Mutations in a minibinder against a DUF2383 domain-containing protein

The site on this target, a DUF2383 domain-containing protein from Pseudomonadota, mixes acidic side chains with cysteines, leucines and aromatic rings across helices and loops. A binder has to cover the nonpolar surface while leaving each carboxylate either in water or with a polar partner.

Target sequence: MFNYATNSVIAGRDPALVATRTFFDEHATAMLNAAALLGGPTAHRRCLRLLSGVSESSSLTRALRHELVWLHRLVCLDLVGDPETEETARFAMIDLLDPRVEEICIEADSLYDLLVTISDLDPGCDVILRELFDLSAA

Starting binder, 87 residues: MDEAIREARELIDEFEKTGSFAVSFNLMAIFRKNRRLLRGNKKVEKLMRLYREYRDNPEKREELREELTKTMREVLDILIEKAAASR

Predicted complex (target, then binder):
């Protein structure tokens, strides 16, 4: 077939995955730093697994979308009140007047824009839609 | 709803005083929670454009702060009106 990269086209047929990869091309380092600051080594490793999954997967699976939602809640500081998480202990050490809080908010807001993009590209994804609307309850 | 409106007003006042992006980020969380009441509004579209410009251009923040604050108050007024009408 003429100039057909059908397998590459199949990977490219997931525009949500492409958008997510493009986002992390620019934001991966900032997100890893935020995750380490807010949730320590455990959150840092989880963020690394998310980045690897996005890079290696053929689609933006439901599991990867769930991990994007987790990352969004972490950087929005939504996980701070959970007494079972390392995030609560590490956040207690963060001065809310720290200039890094502003940088984290910028990254959180940029990730929100990605979630909106994903939801527009795949309106049947209830995990992302719930995060976008449930954000108002936090 | 009344608590959200009160909190939003306080955040706008704080943003006017400080210019803090983190304050504006918290305000946007309130507006996004209520996006169904605000969908399609031209003032809301203007707010989002100014907010993103403020986020992305730290060197322009001083010049943008007055117009962004004014637009925040206008969108809050729209939210108050829409919330009252939806009761």
């Amino acid at each position: 077939m003429f100039n057909y990269a059908t397998n590459s086209v199949i990977a490219g047929r997931d525009p949500a995955l492409v958008a997510t990869r493009t986002f992390f091309d620019e934001h991966a380092t900032a997100m890893l730093n935020a995750a380490a600051l807010l949730g320590g080594p455990t959150a840092h490793r989880r963020c690394l697994r998310l980045l690897s999954g996005v890079s290696e997967s053929s689609s933006l699976t439901r599991a990867l979308r769930h991990e994007l939602v987790w990352l969004h809640r972490l950087v929005c500081l939504d996980l701070v009140g959970d007494p079972e998480t390392e995030e609560t202990a590490r956040f207690a050490m963060i001065d809310l007047l720290d200039p890094r809080v502003e940088e984290i908010c910028i990254e959180a807001d940029s990730l929100y824009d990605l979630l909106v993009t994903i939801s527009d590209l795949d309106p049947g994804c209830d995990v992302i839609l719930r995060e976008l609307f449930d954000l108002s309850a936090a | 709803m009344d608590e959200a409106i009160r909190e939003a007003r306080e955040l706008i006042d704080e943003f006017e005083k400080t210019g803090s992006f983190a304050v504006s980020f918290n305000l946007m969380a309130i507006f996004r929670k209520n996006r169904r009441l605000l969908r399609g509004n031209k003032k809301v579209e203007k707010l989002m454009r100014l907010y993103r410009e403020y986020r992305d251009n730290p060197e322009k923040r001083e010049e943008l702060r007055e117009e962004l604050t004014k637009t925040m108050r206008e969108v809050l007024d729209i939210l108050i009106e829409k919330a009252a009408a939806s009761r």

All structures and outcomes described here are predictions from a structural model and have not been verified by experiment. Each round mutates the binder, starting from the best design so far.

1. F25H replaces a phenylalanine in binder helix 2 that lies against target Cys105, Ala108 and Asp109. With F25H, the binder likely ranks below the starting design, which is retained. The variant has no reliably placed interface. The smaller, more polar ring may give up packing that this early design depends on.

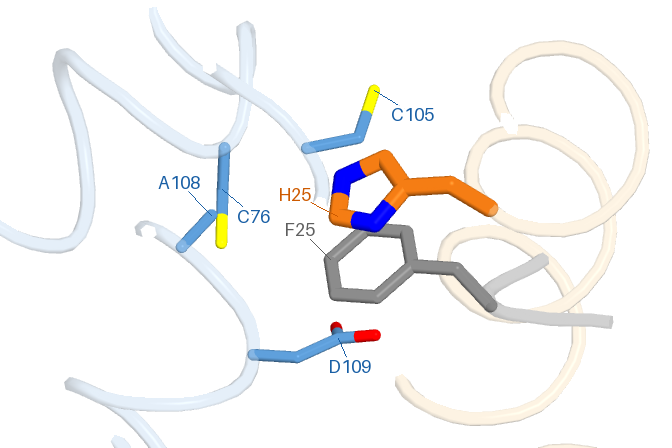
F25H beside target Cys76, Cys105, Ala108 and Asp109, with the old side chain gray, the new one orange and target residues blue. Throughout, dashed lines are the polar contacts of just the one model drawn; the text follows the consensus of the predictions, so the two can differ.

2. A22R lengthens a helix 2 alanine that touches target Cys105. The interaction made by the variant is predicted to lose strength against the starting design, so Ala22 stays. No dependable binding position emerges, perhaps because a long, charged side chain fits poorly where a methyl group sat.

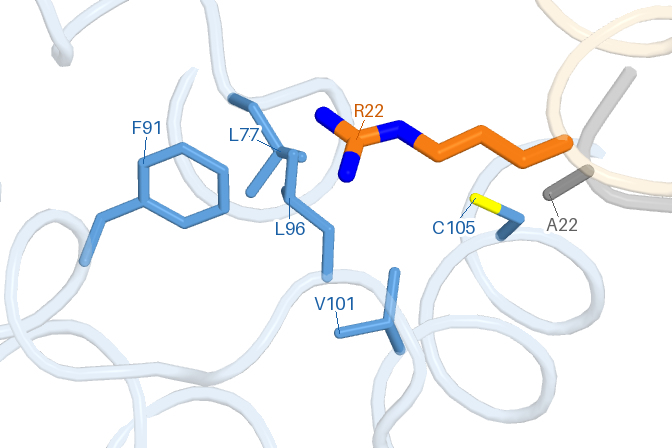
A22R near target Leu77, Leu96, Val101 and Cys105.

3. S20N changes a binder loop serine that has no consistent target contact. What S20N produces is tighter predicted binding, and it is carried forward. Asn20 only grazes target Glu102, but hydrogen bonds appear between the binder's Phe21 backbone and Glu102, and between binder Arg55 and the target's Asp109 backbone. The benefit may therefore be indirect, through better seating of other residues.

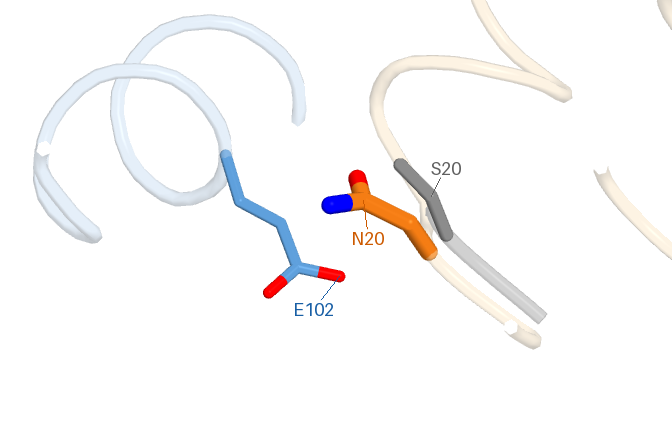
S20N beside target Glu102.

4. F21M and R55T alter helices 2 and 3. Binder Phe21 covers target Glu102, Cys105, Ile106 and Asp109, while binder Arg55 touches Ile106 and forms salt bridges with target Asp109 and Asp113. With both mutations, the binder likely ranks far below the best design so far, and they are dropped. Its placement becomes uncertain. Losing the broad ring, the positive charge or both could be responsible.

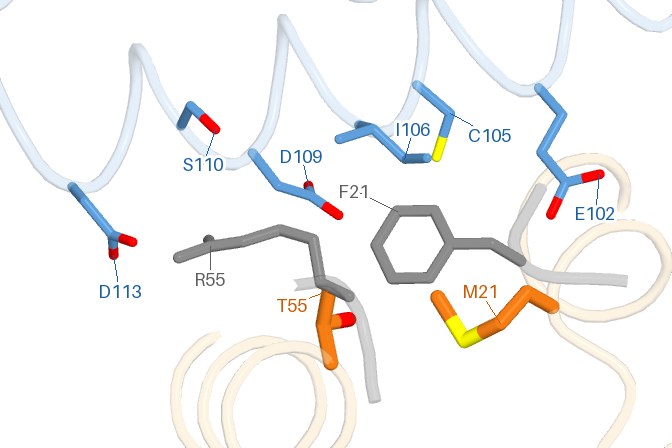
F21M and R55T with target Glu102, Cys105, Ile106, Asp109 and Asp113.

5. A22S adds a hydroxyl next to target Cys105, and R61M replaces a helix 4 arginine paired with target Glu102. The modelled interaction loses much of its strength against the best design so far, and neither mutation is kept. No clear docking remains. Methionine cannot balance the glutamate's charge and serine may suit a nonpolar contact poorly, but the effects cannot be separated.

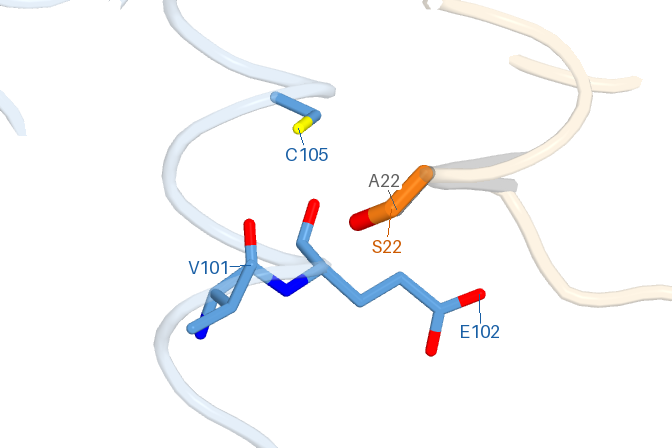
A22S near target Val101, Glu102 and Cys105, with the variant laid onto the earlier design's pose.

6. R52K exchanges a helix 3 arginine that forms a salt bridge with target Asp113. The result is essentially unaltered predicted binding, and Arg52 stays. Lysine makes the same bridge, which suggests that either positive side chain serves here.

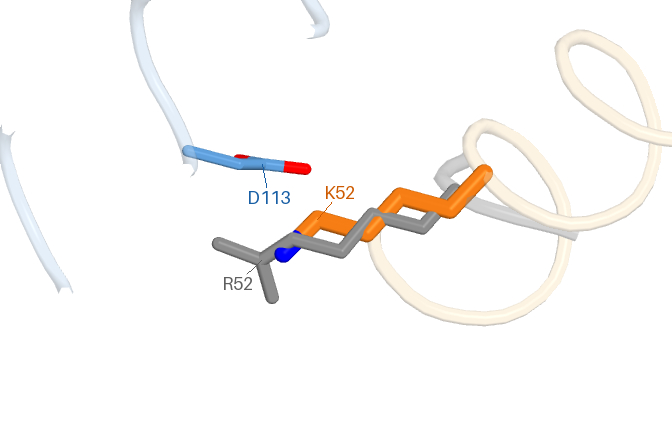
R52K beside target Asp113.

7. N26L and A29N change helix 2 residues that make no lasting contact with the target. With this pair, the binder likely ranks far above the best design so far, and both are carried forward. Leu26 rests against target Leu96, while Asn29 touches target Cys76 and hydrogen-bonds to its backbone. The binder shifts, and its Lys33 gains a salt bridge with target Asp78. Binder Phe21 loses its hydrogen bond to Glu102 and its contact with Asp109, and binder Ala22 leaves Cys105. Extending the interface toward the target's loops probably outweighs these losses, although neither mutation can be credited alone.

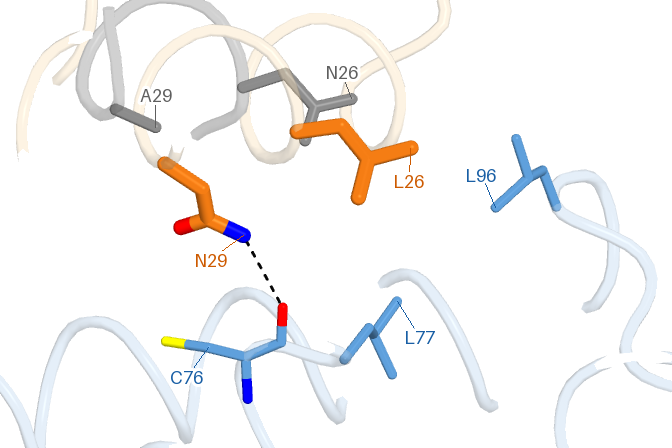
N26L and A29N with target Cys76, Leu77 and Leu96.

8. F25H is combined with R35K, also in helix 2. Phe25 now touches target Cys76 as well as Cys105, Ala108 and Asp109, and Arg35 lies against target Phe133. The interaction is predicted to keep about the strength of the best design so far, which remains unchanged. His25 touches Cys105 and hydrogen-bonds to Asp109, and Lys35 still meets Phe133. The broader interface may now hold histidine where a polar bond can offset lost packing.

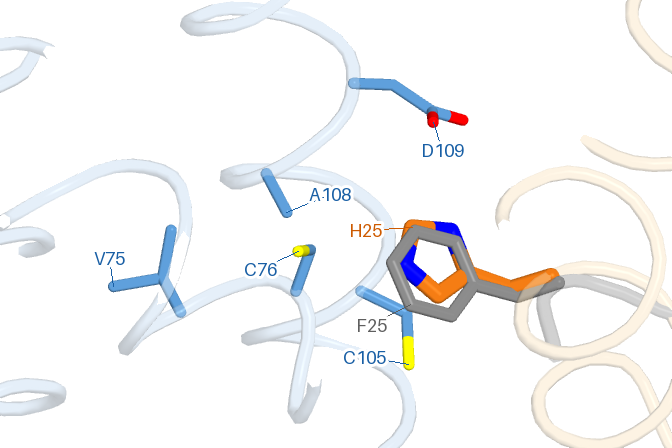
F25H among target Cys76, Cys105, Ala108 and Asp109.

9. R32I and R35W replace helix 2 arginines. Arg32 forms a salt bridge with target Asp109 and leans on target Tyr112, while Arg35 contacts target Phe133. What the pair produces is much weaker predicted binding, and it is discarded. The variant cannot be placed with confidence. Loss of the salt bridge is a plausible cause, though the bulk of tryptophan may also contribute.

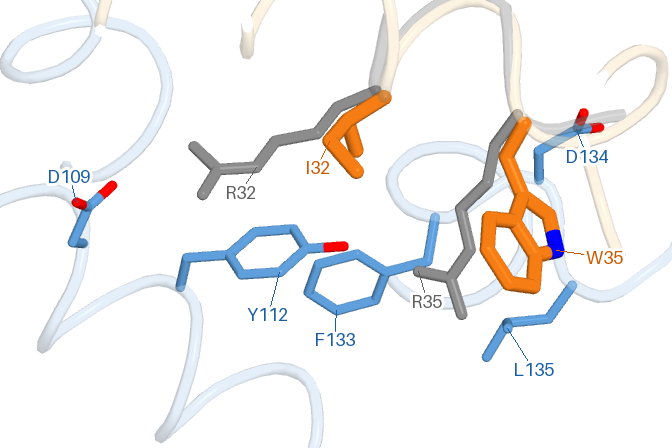
R32I and R35W near target Asp109, Tyr112 and Phe133, with the variant laid onto the earlier design's pose.

10. K33Q and R36H change the helix 2 lysine paired with target Asp78 and an arginine with no regular target partner. With these mutations, the binder likely ranks below the best design so far, so neither is kept. Gln33 contacts target Leu135, and His36 brushes target Ser136. These contacts apparently do not make up for the positive charge lost beside an acidic surface.

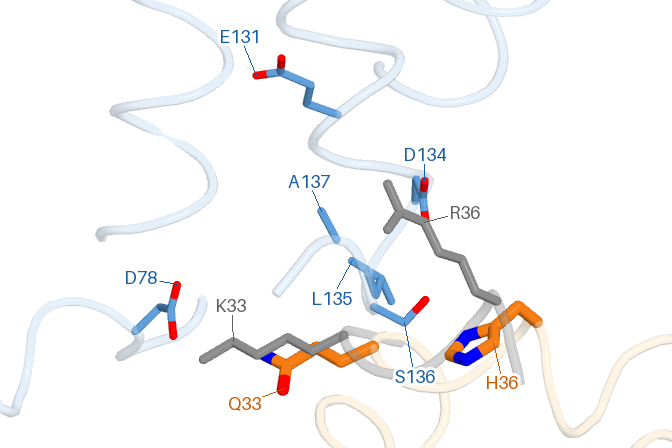
K33Q and R36H with target Asp78, Leu135 and Ser136.

11. F25K replaces the ring that covers target Cys76, Cys105, Ala108 and Asp109, and R36F replaces the unengaged arginine. The computed interaction loses strength against the best design so far, and the pair is dropped. Lys25 keeps contact with Cys105 and forms a salt bridge with Asp109 but leaves Cys76 and Ala108, while Phe36 reaches target Ala138. An added charge pair may be a poor trade for the ring's packing, though R36F could share the blame.

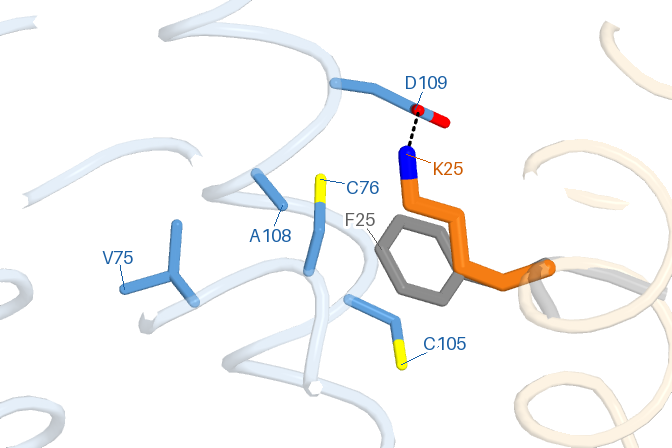
F25K among target Cys76, Cys105, Ala108 and Asp109.

12. R36K changes the same unengaged arginine, and Y51F removes the hydroxyl from a helix 3 tyrosine that touches and hydrogen-bonds to target Asp109. Together they produce much weaker predicted binding and are not kept. Lys36 finds no stable partner. Phe51 still touches Asp109 but cannot make the hydrogen bond, while binder Arg52 picks up a salt bridge with target Asp113. Covering a carboxylate with a ring that offers no donor is the likeliest penalty, although Y51F is not tested alone.

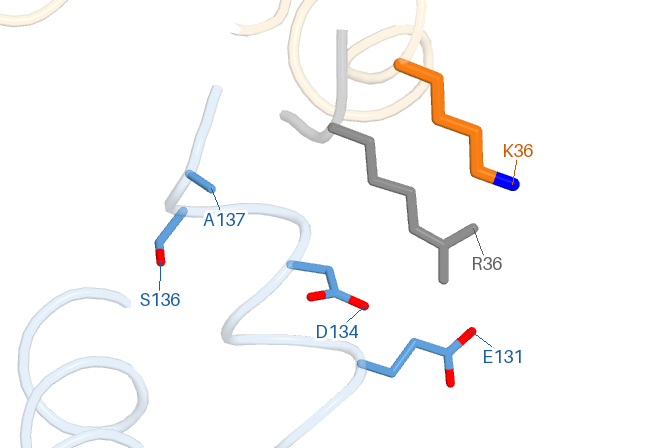
R36K near target Glu131, Asp134, Ser136 and Ala137.

13. N29V removes the amide bonded to the backbone of target Cys76, and R61N removes the charge paired with target Glu102. With both, the binder likely ranks far below the best design so far, which is retained. Neither new side chain holds a target contact. The binder shifts and its Lys33 parts from target Asp78, although its Phe21 backbone bonds to Glu102 and its Arg55 pairs with target Asp113. Losing polar anchors on separate helices probably outweighs those gains.

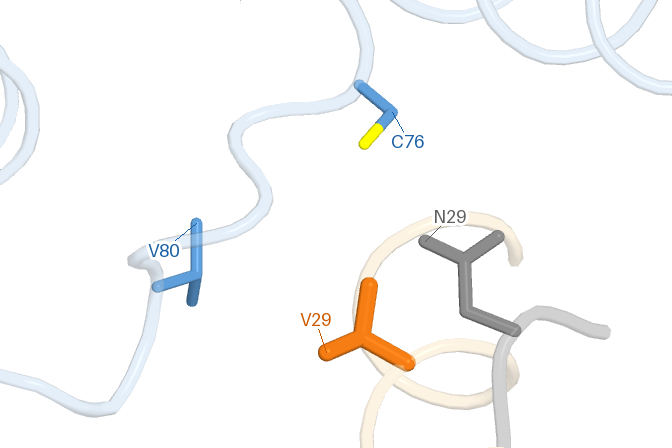
N29V near target Cys76 and Val80.

14. N34H and R35I alter neighbours in helix 2, an asparagine without a steady target contact and the arginine lying on target Phe133. The interaction is predicted to gain strength over the best design so far, and both are carried forward. His34 settles against target Asp134, and Ile35 keeps the Phe133 contact. The gain may come from the added histidine contact, from a nonpolar partner better suited to the phenyl ring, or from both.

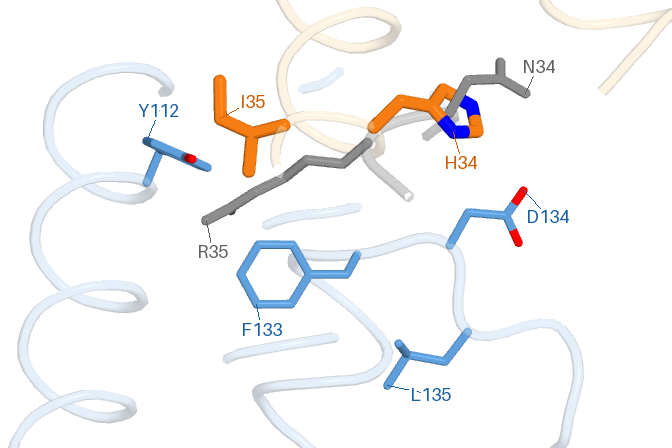
N34H and R35I with target Tyr112, Phe133, Asp134 and Leu135.

15. Y51N shortens the residue that touches and hydrogen-bonds to target Asp109. What it produces is roughly unaltered predicted binding, and Tyr51 stays. Asn51 gives up the packing but keeps the hydrogen bond. Elsewhere, binder Phe21 and Ala22 regain contacts along the target helix bearing Cys105, while binder Ala22 and Leu26 leave target Leu96 and Leu77, respectively. Together with round 12, this suggests that hydrogen bonding matters more than the ring at position 51.

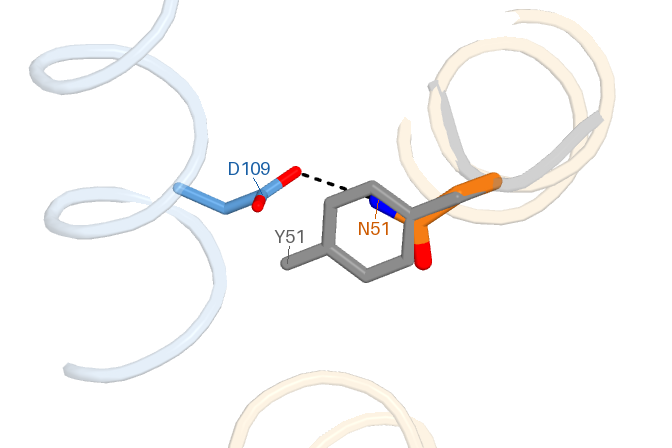
Y51N beside target Asp109, with the old binder laid onto the new pose.

16. K33W and R61Y put aromatic rings in place of positive side chains. Lys33 now hydrogen-bonds to the backbone of target Glu131 and, through its own backbone, to that of target Asp134, while Arg61 still pairs with target Glu102. With these mutations, the binder likely ranks far below the best design so far, and they are dropped. No trustworthy complex emerges, possibly because the rings are bulky and cannot complement the site's negative charge.

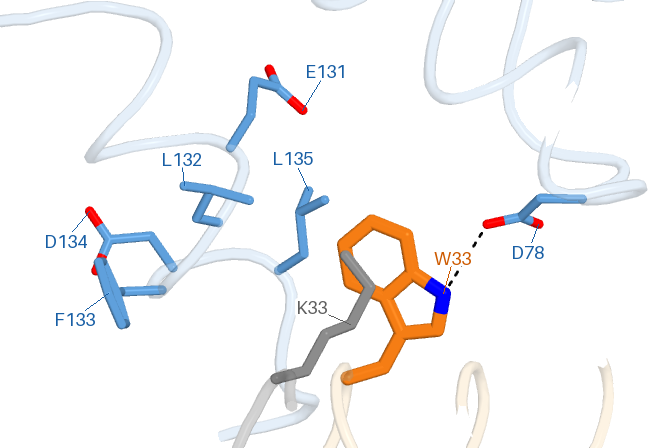
K33W near target Asp78, Glu131, Phe133 and Asp134.

17. F21K and F25V remove the rings that together cover target Cys76, Glu102, Cys105, Ile106, Ala108 and Asp109. The interaction is expected to lose a great deal of strength against the best design so far, and both phenylalanines stay. The variant has no well-defined position on the target. A charged chain and a short branched one probably cannot rebuild the nonpolar centre of the interface.

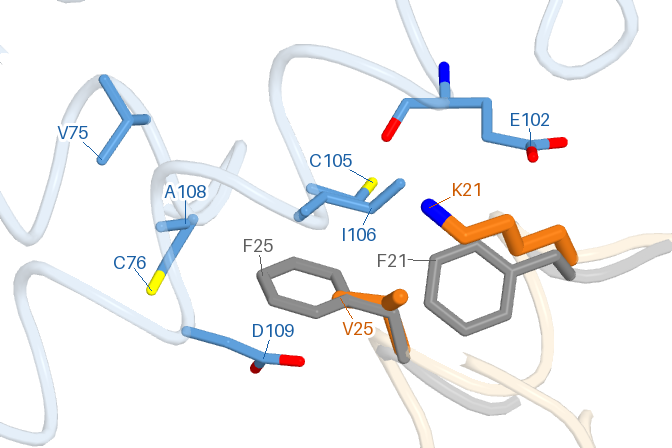
F21K and F25V near target Cys76, Glu102, Cys105, Ile106 and Asp109, with the variant laid onto the earlier design's pose.

18. F25Y adds a hydroxyl to the ring on target Cys76, Cys105, Ala108 and Asp109, and L79F enlarges a binder helix 4 residue with no persistent target contact. They produce weaker predicted binding and are not kept. Tyr25 retains those contacts except Cys76, and binder Phe79 makes none. The binder shifts, moving its Ala22 from target Leu96 to Cys105 and bringing its Leu26 onto Leu96. The hydroxyl may fit poorly, or Phe79 may disturb the binder's own packing; the contacts do not settle which.

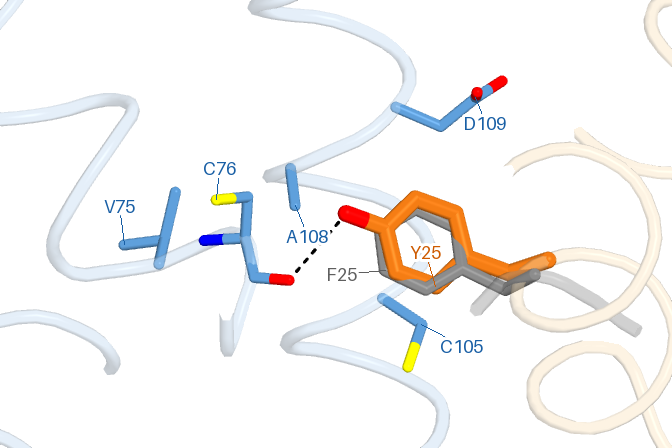
F25Y among target Cys76, Cys105, Ala108 and Asp109.

19. F25H, on its own, again replaces the ring on target Cys76, Cys105, Ala108 and Asp109. With it, the binder likely ranks alongside the best design so far, and Phe25 stays. His25 touches both cysteines and hydrogen-bonds to Asp109 and the Cys105 backbone, while binder Arg36 bonds to the backbone of target Asp134. The contrast with round 1 suggests that histidine is tolerated once the surrounding interface supports it.

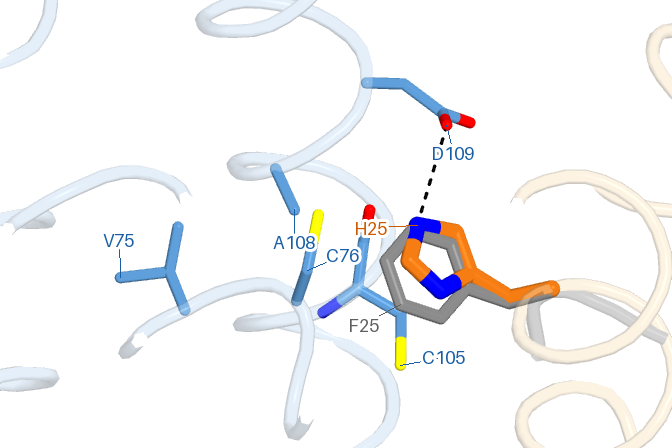
F25H with target Val75, Cys76, Cys105, Ala108 and Asp109.

The best design overall comes from round 14 and carries S20N, N26L, A29N, N34H and R35I. It is predicted to bind far better than the starting design, with a confidently modelled interface.

Final sequence: MDEAIREARELIDEFEKTGNFAVSFLLMNIFRKHIRLLRGNKKVEKLMRLYREYRDNPEKREELREELTKTMREVLDILIEKAAASR

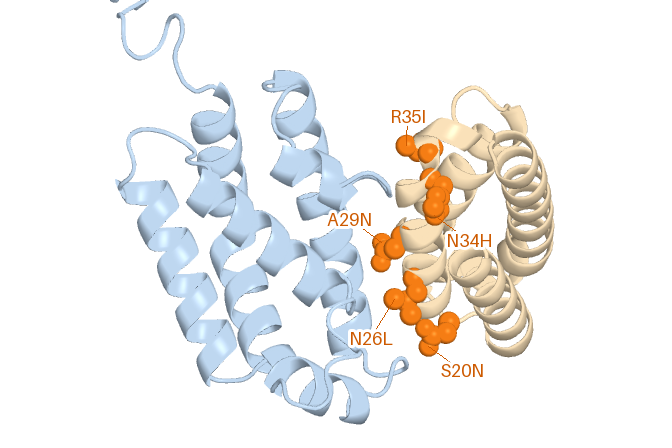
The final complex, with the target pale blue, the binder pale orange and side chains that differ from the start as orange spheres.

The predictions favor a nonpolar centre bordered by partners for the target's acids. Binder Phe21 and Phe25 cover the target helix around Cys105, with histidine an alternative at 25 only in the broader interface. Binder Arg32 and Arg55 pair with target Asp109, which also appears to need a hydrogen-bond donor, tyrosine or asparagine, at binder position 51. Binder Arg61 pairs with target Glu102, and every variant lacking it fares far worse, though each carries a second mutation.

Around this centre, the predictions favor binder Asn20, a small Ala22, a nonpolar Leu26 and Asn29 facing target Cys76, Leu77, Leu96 and Leu97. They also favor binder Lys33, His34 and a nonpolar Ile35 along target Glu131 to Asp134. Mostly on the evidence of paired mutations, they argue against stripping out the central rings, placing a long charged chain at 22, removing the donor at 51, or neutralizing binder positions 32, 33, 55 and 61.